Reading the interface between a nanobody and an acetyltransferase

The target is a putative GCN5-related N-acetyltransferase from Flavobacteriales: MTIIPKKFSKLDIPIRVAWINDERINKSMSFSLPASIEATEAWFVNNIGNTKRADFSFFNEFGELIAMGGFTNINQQSQNAEFYIMVNPNMQGKGIGKQVSIWLFNYGFSVVKLNKIYLYTDDDNIKAYNIYEKAGFVLEGTLRQHHFRKNTWTNKRFYGLLRAEWNTKHWKKNIYNEV

The starting binder is a nanobody (VHH): QVQLVESGGALVQPGGSLRLSCAASGFTFSTYIMRWYRQAPGKEREWVAAIAYSADVITYEDSVKGRFTISRDDARNTVYLQMNSLKPEDTAVYYCAAVNKLKVPGTDEEKHVDHWGQGTQVTVSS

Co-folded model of the target and the binder:
Amino acid sequence: MTIIPKKFSKLDIPIRVAWINDERINKSMSFSLPASIEATEAWFVNNIGNTKRADFSFFNEFGELIAMGGFTNINQQSQNAEFYIMVNPNMQGKGIGKQVSIWLFNYGFSVVKLNKIYLYTDDDNIKAYNIYEKAGFVLEGTLRQHHFRKNTWTNKRFYGLLRAEWNTKHWKKNIYNEV
Amino acid sequence: QVQLVESGGALVQPGGSLRLSCAASGFTFSTYIMRWYRQAPGKEREWVAAIAYSADVITYEDSVKGRFTISRDDARNTVYLQMNSLKPEDTAVYYCAAVNKLKVPGTDEEKHVDHWGQGTQVTVSS
């Protein structure tokens, strides 16, 4: 599948709001719900020139928005950042998440010059953390009762991926074999 | 009422050039993905080019890359297709199509279209 990355733009806001309000997206991410156009526009304006984030929109060859993702909490001194991704909820199971993640990891390590990319996922999200472990992420800890959802407290897993680990043959090699 | 009106189709010699236009009305043009399709005699309609609502996402079908250029003018509610180095294989009815970015489906039907034009005939003949 062709993936065309672009910086997140004001024109993408209505789709971002629709995705954040979709249960297939928000069940695994911590958002203030419901998202609104007005609040997201304010967020966009407040992020103009913010070097602690890098937010992208990803398009296919037909001009459709297939994913959003990027980095938050970019720390230039420590060279680390938090990774996030949202895949178009109507396009699940097409390998979009993997392809976009590989692009973002390459961007984070090669362009942002990160030493470490990290992420959080719910302890009961077996599909998500299995994917990241296959990509070479290392479990660094379990955050006890860190997320409240489904009327209960759940643990979160904290995963990290180092630049040196990515440069070898993990997911980077797998994507080349699959293309 | 939504309308997409193509113009600029003509008979041209191989190697020639044409510029197609598609004038849009009845919807907020700047929020739509615009596409060109074509249908040759006896063949299925095929996608040719796309330009997203942010005019910096542009894509082409492989057989037209480097020869065709899609562009849009949101102030005039118009999408264009500049066709250079035309070949007999480019002979077709060319259709303008509009896709609402908020209704873009993530289903197996990747080529969903909300509105179609009536088409304009392009004939490349020696």

The site combines a hydrophobic patch on the target (Ile4 and Phe59 in strands, Leu11 and Ile15 in helical structure) with a loop where Phe62 and Gly63 lie between the acidic Glu61 and Glu64. The binder's CDR2 covers the patch, residues including its Arg35, Trp47 and Ala50 meet the loop, and its CDR3 reaches a second target loop bearing Asn90 and Lys94. Numbering is sequential along each chain and follows no antibody scheme. All structures and binding outcomes here are computed, not measured.

The first mutant has serine in place of Gly106, a CDR3 residue that only grazes target Asn90. The mutation is predicted to weaken binding, so the start remains the running best. Serine makes just marginal contact with target Asn90 and Lys94, and may restrict the loop's backbone while offering little in return.

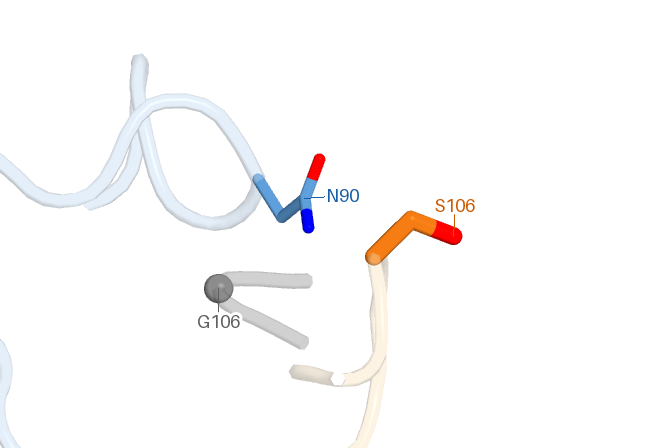
Serine in place of Gly106 near target Asn90, with the old binder laid onto the new pose (old residue gray, new orange, target blue). Throughout, dashed lines are the polar contacts of just the one model drawn; the text counts only contacts that most of the models share.

The next mutant combines arginine in place of Thr59, arginine in place of Val104 and serine in place of Gly106. In CDR2, Thr59 rests against target Glu61 and hydrogen-bonds to its backbone, while the two CDR3 residues brush target Glu64 and Asn90, respectively. The result is a large predicted loss, with no reliable placement of the binder. Replacing a short hydrogen-bonding side chain with a long one could contribute, but neither arginine is tested alone.

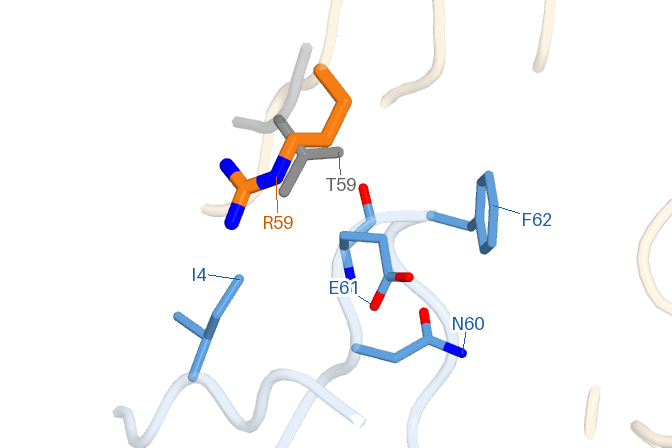
Arginine in place of Thr59, with target Ile4, Asn60, Glu61 and Phe62.

Another mutant has leucine in place of Tyr53, aspartate in place of Val57 and valine in place of Lys111. In CDR2, Tyr53 lies against target Leu11, Ile15 and Phe59 and hydrogen-bonds to Asp12, while Val57 contacts target Ile4, Lys6 and Phe59. Lys111, in CDR3, has no lasting partner on the target. The modelled interaction gets much weaker and the pose is uncertain. Removing the tyrosine and pushing a charge into a largely hydrophobic patch are both plausible causes.

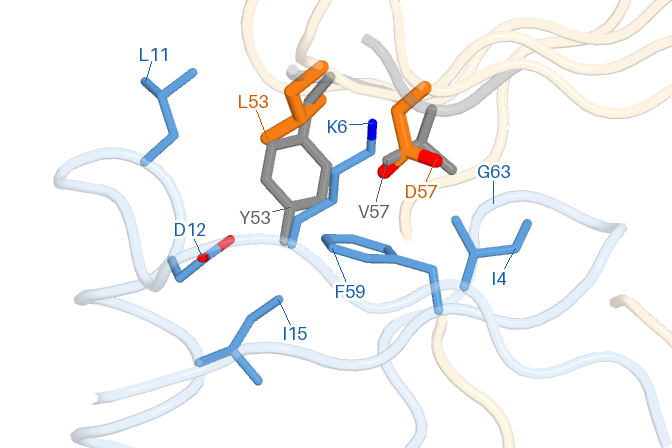
Leucine in place of Tyr53 and aspartate in place of Val57, laid onto the earlier pose, with target Ile4, Lys6, Leu11, Asp12, Ile15, Phe59 and Gly63.

Now consider valine in place of Ile33, isoleucine in place of Val57 and proline in place of Lys101. Ile33, in CDR1, touches target Gly63 and Glu64, and Val57 sits on the hydrophobic patch. Lys101, in CDR3, contacts target Ile15 and hydrogen-bonds to the backbone of target Leu11. This set is computed to be strongly unfavorable and yields no dependable pose. Two mutations differ from the original by just one carbon, which can matter in a snug interface, but their effects cannot be separated from the proline's.

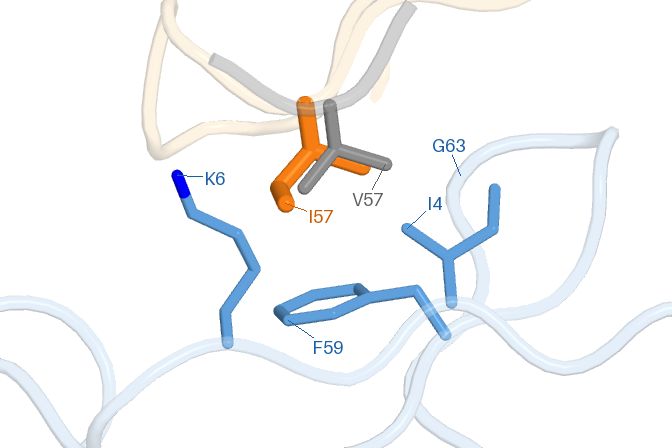
Isoleucine in place of Val57, with target Ile4, Lys6, Phe59 and Gly63.

A single mutation puts phenylalanine in place of Val57, against target Ile4, Lys6 and Phe59. It is predicted to diminish binding sharply. The binder cannot be placed with confidence, though a reasonable inference is that the ring is too big for the space valine fills.

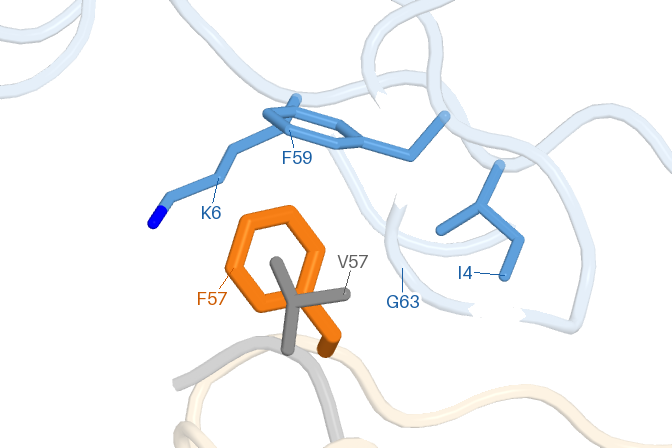
Phenylalanine in place of Val57, with target Ile4, Lys6, Phe59 and Gly63.

Isoleucine in place of Lys111 alters a CDR3 position with no consistent target contact. The modelled interaction gets far weaker, and no trustworthy pose emerges. The contacts do not explain this; the mutation may affect how CDR3 folds.

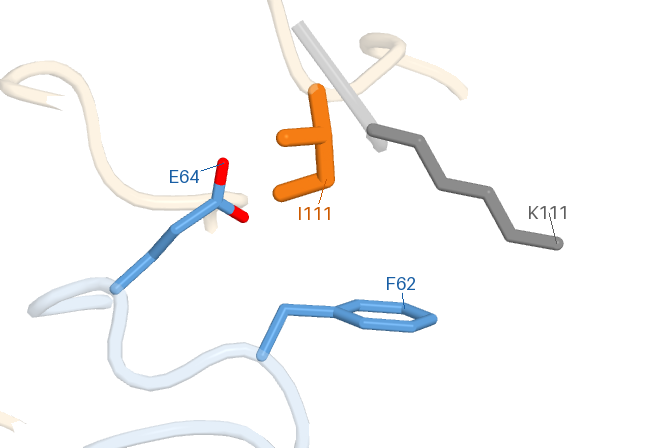
Isoleucine in place of Lys111, laid onto the earlier pose, with target Phe62 and Glu64.

Next comes serine in place of Arg35, the CDR1 residue that forms a salt bridge with target Glu64 and a hydrogen bond to the backbone of target Phe62. The predicted loss is large, and the pose is unresolved. Serine is uncharged and probably too short to reach either partner, which suggests that arginine anchors the binder to this acidic loop.

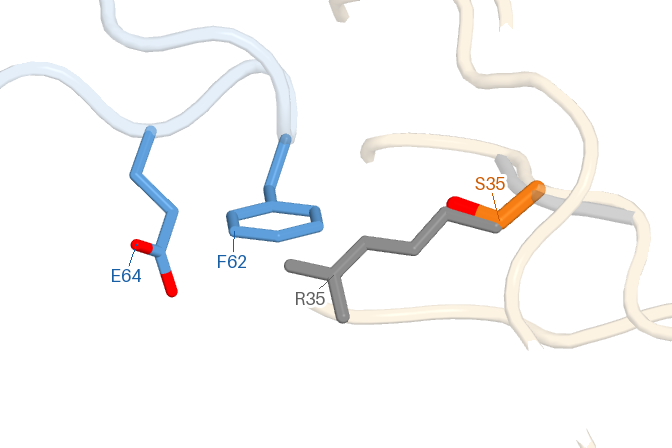
Serine in place of Arg35, laid onto the earlier pose, with target Phe62 and Glu64.

The following mutant carries valine in place of Ile33, phenylalanine in place of Tyr53 and arginine in place of Asp108. Ile33 meets target Gly63 and Glu64, Tyr53 links the hydrophobic patch to target Asp12, and Asp108 in CDR3 skims target Lys94. Together the mutations are predicted to weaken binding greatly, leaving no credible pose. Looser packing, the missing tyrosine hydroxyl and a positive charge near a target lysine could each play a part.

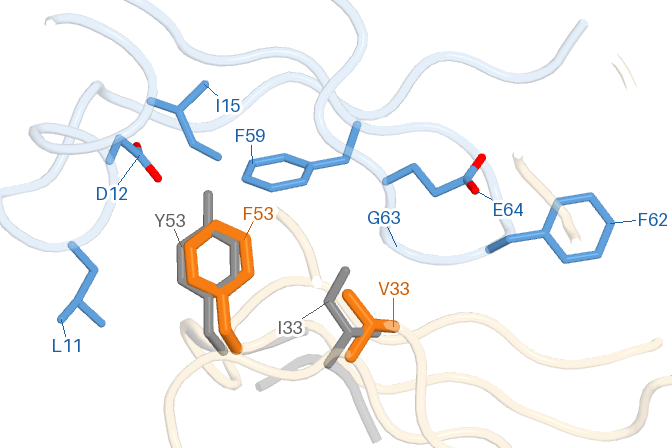
Phenylalanine in place of Tyr53 and valine in place of Ile33, with target Leu11, Asp12, Ile15, Phe59, Phe62, Gly63 and Glu64.

Proline in place of Glu109 alters another CDR3 position with no consistent target contact. It is predicted to boost binding greatly, and this mutant becomes the running best. Pro109 settles against target Phe62. Its nonpolar ring suits an aromatic partner, and it may also steady the loop while removing a negative charge near an acidic surface.

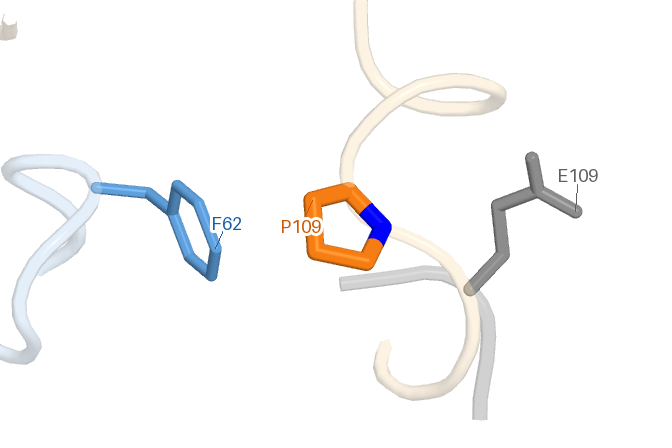
Proline in place of Glu109 beside target Phe62, with the old binder laid onto the new pose.

With Pro109 carried forward, the next mutant has alanine in place of Val57, which now contacts target Lys6 and Phe59. This is computed to be highly unfavorable, and the binder's position becomes uncertain. Alanine probably leaves a gap. Taken with the phenylalanine result, this points to a narrow preference for size.

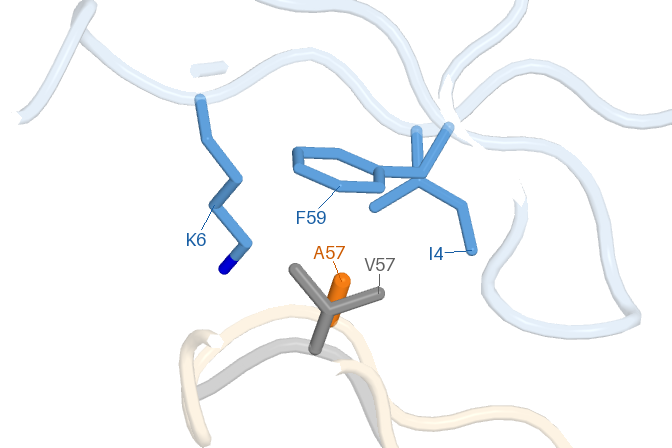
Alanine in place of Val57, with target Ile4, Lys6 and Phe59.

Proline in place of Lys101 now appears alone, replacing the residue that touches target Ile15 and hydrogen-bonds to the backbone of target Leu11. The modelled interaction gets stronger, and Pro101 joins Pro109 in the running best. The hydrogen bond goes but the Ile15 contact stays, and packing is added between binder Arg35 and target Phe62, binder Tyr53 and target Asp12, and binder Val104 and target Met91. A stiffer CDR3 may seat the whole binder better. The earlier loss involving this proline therefore probably reflects its companion mutations or the absence of Pro109.

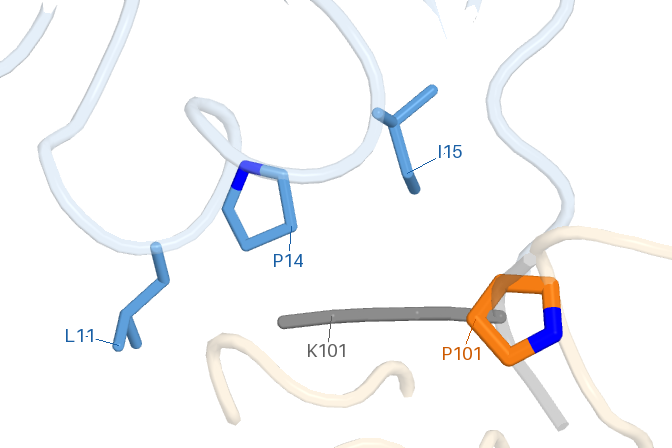
Proline in place of Lys101, with target Leu11, Pro14 and Ile15.

Threonine in place of Pro105 changes a CDR3 residue in faint contact with target Asn90. Predicted binding is essentially unchanged, so the running best stands. Thr105 lies more closely against Asn90, and binder His112 gains packing and a hydrogen bond with target Glu64. However, binder Val104 loses a backbone hydrogen bond to Asn90, and binder Glu110 comes off target Phe62. These changes seem to cancel.

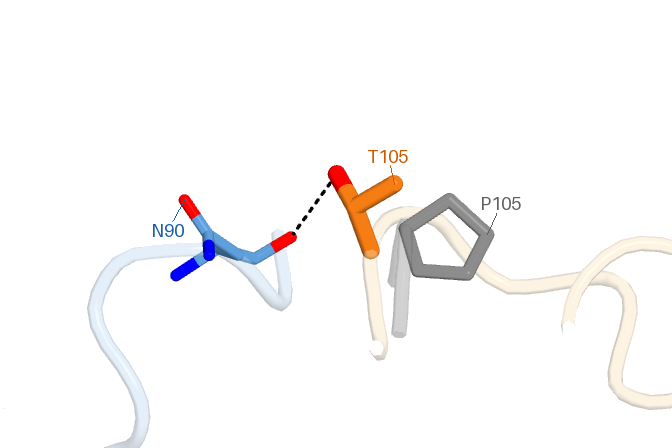
Threonine in place of Pro105, with target Asn90.

Another mutant has leucine in place of Arg35, phenylalanine in place of Ala52 and asparagine in place of Thr59. Arg35 holds target Phe62 and Glu64, Ala52 in CDR2 sits against target Phe59 and Gly63, and Thr59 bonds to target Glu61. The outcome is a large predicted loss. The binder adopts a different pose, with its Leu35 on target Ile175, its Phe52 on target Asn167 and Trp171, and its Asn59 hydrogen-bonded to target Tyr176. Losing the arginine and adding bulk probably spoil the original fit, although no single mutation can be blamed.

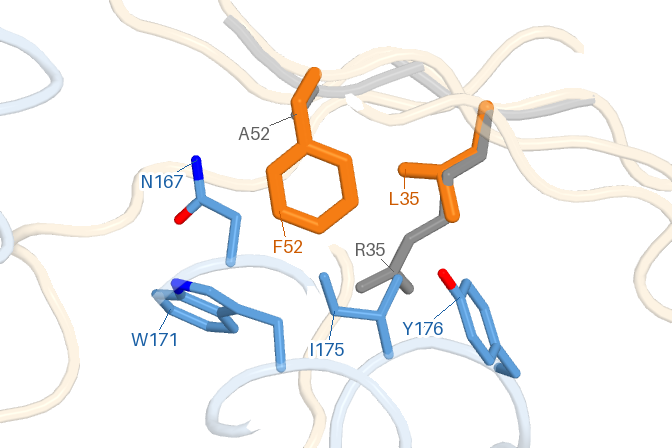
Phenylalanine in place of Ala52 and leucine in place of Arg35, with target Asn167, Trp171, Ile175 and Tyr176 and the old binder laid onto the new pose.

Aspartate in place of Ser54 puts a charge at a CDR2 position that lightly touches target Leu11. The mutation is computed to be about neutral and is not kept. Asp54 presses against Leu11, and binder Asp56 trades its backbone hydrogen bond to target Lys6 for a salt bridge. Asp54 also lies close to target Asp12, so repulsion may offset any benefit.

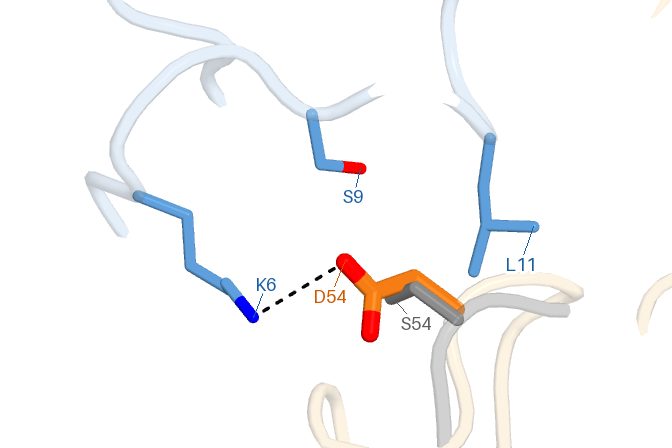
Aspartate in place of Ser54, with target Lys6, Ser9 and Leu11.

Phenylalanine in place of Val57 returns, this time with both new prolines present and the valine resting on target Lys6 and Phe59. It is predicted to weaken binding substantially. The ring contacts target Ile4, Phe59 and Gly63, and binder His112 gains a hydrogen bond to target Glu64, but binder Ala52 loses its hold on Phe59 and Gly63. The larger side chain appears to make its contacts by displacing a neighbor.

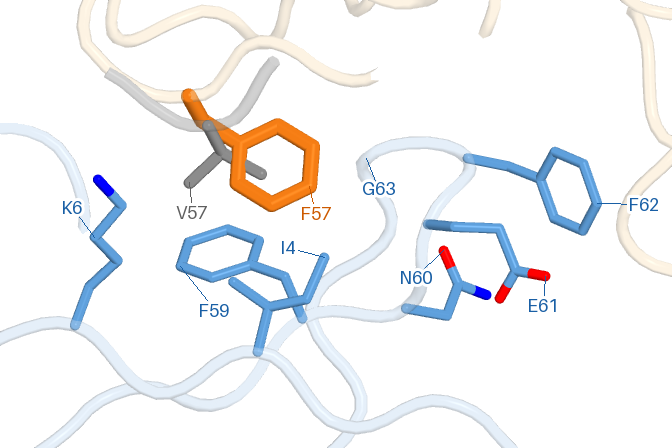
Phenylalanine in place of Val57, with target Ile4, Lys6 and Phe59 through Gly63.

The next mutant combines aspartate in place of Ser54, threonine in place of Pro105 and asparagine in place of His112. The first two old residues only graze target Leu11 and Asn90, respectively, and His112 in CDR3 has no stable target partner. The combination gives a predicted gain and becomes the running best. Binder Asp54 and Asp56 both form salt bridges with target Lys6, Thr105 meets target Asn90, and Asn112 hydrogen-bonds to target Glu64. Binder Asp56 gives up its backbone hydrogen bond to Lys6, and binder Glu110 leaves target Phe62. Since the first two mutations are each about neutral alone, the gain may come from Asn112 or from the three acting together.

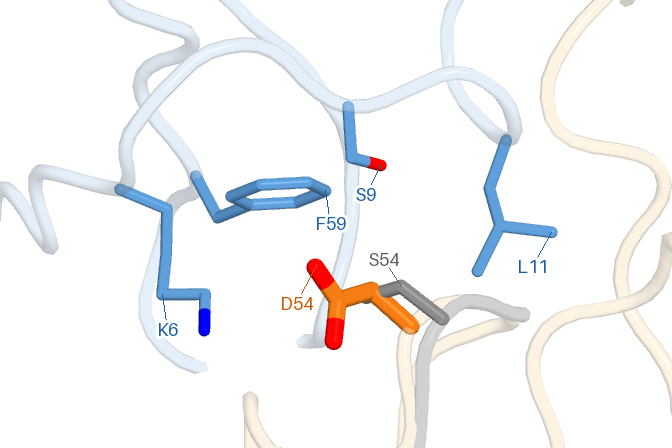
Aspartate in place of Ser54, with target Lys6, Ser9, Leu11 and Phe59.

That mutant is the best overall. It carries Asp54, Pro101, Thr105, Pro109 and Asn112, and its modelled interaction is far stronger than that of the start: QVQLVESGGALVQPGGSLRLSCAASGFTFSTYIMRWYRQAPGKEREWVAAIAYDADVITYEDSVKGRFTISRDDARNTVYLQMNSLKPEDTAVYYCAAVNPLKVTGTDPEKNVDHWGQGTQVTVSS

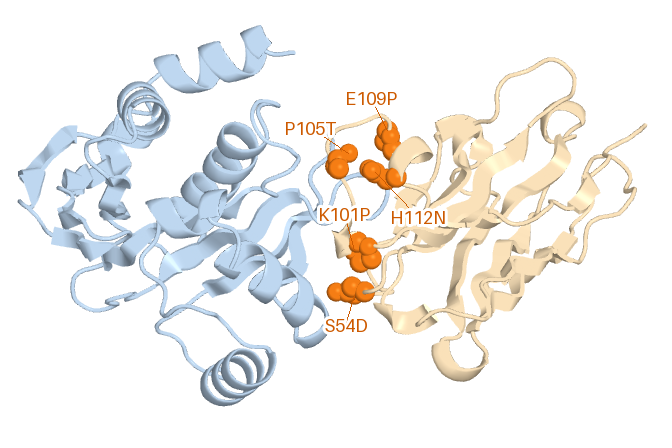
The whole final complex, with the target pale blue, the binder pale orange and the side chains that differ from the start as orange spheres.

The predictions favor a binder that surrounds target Phe62 with nonpolar side chains (Trp47, Ala50 and Pro109) and meets the rest of that loop with polar ones: a long, positive Arg35 and a hydrogen-bonding Asn112 for target Glu64, and Thr59 for the backbone of target Glu61. On the hydrophobic patch they favor valine at binder position 57, alongside a small Ala52 and a Tyr53 that both packs and hydrogen-bonds. Elsewhere, the best-ranked binder offers aspartates at 54 and 56 to target Lys6, Pro101 to target Ile15 and Thr105 to target Asn90.

The predictions disfavor shrinking binder Val57 to alanine or enlarging it to phenylalanine, shortening Arg35, replacing Gly106 with serine, and putting isoleucine at 111, even though that position lacks a regular target contact. Keeping binder Ile33, Ala52, Tyr53 and Thr59 also looks prudent, though the losses there come only from combined mutations.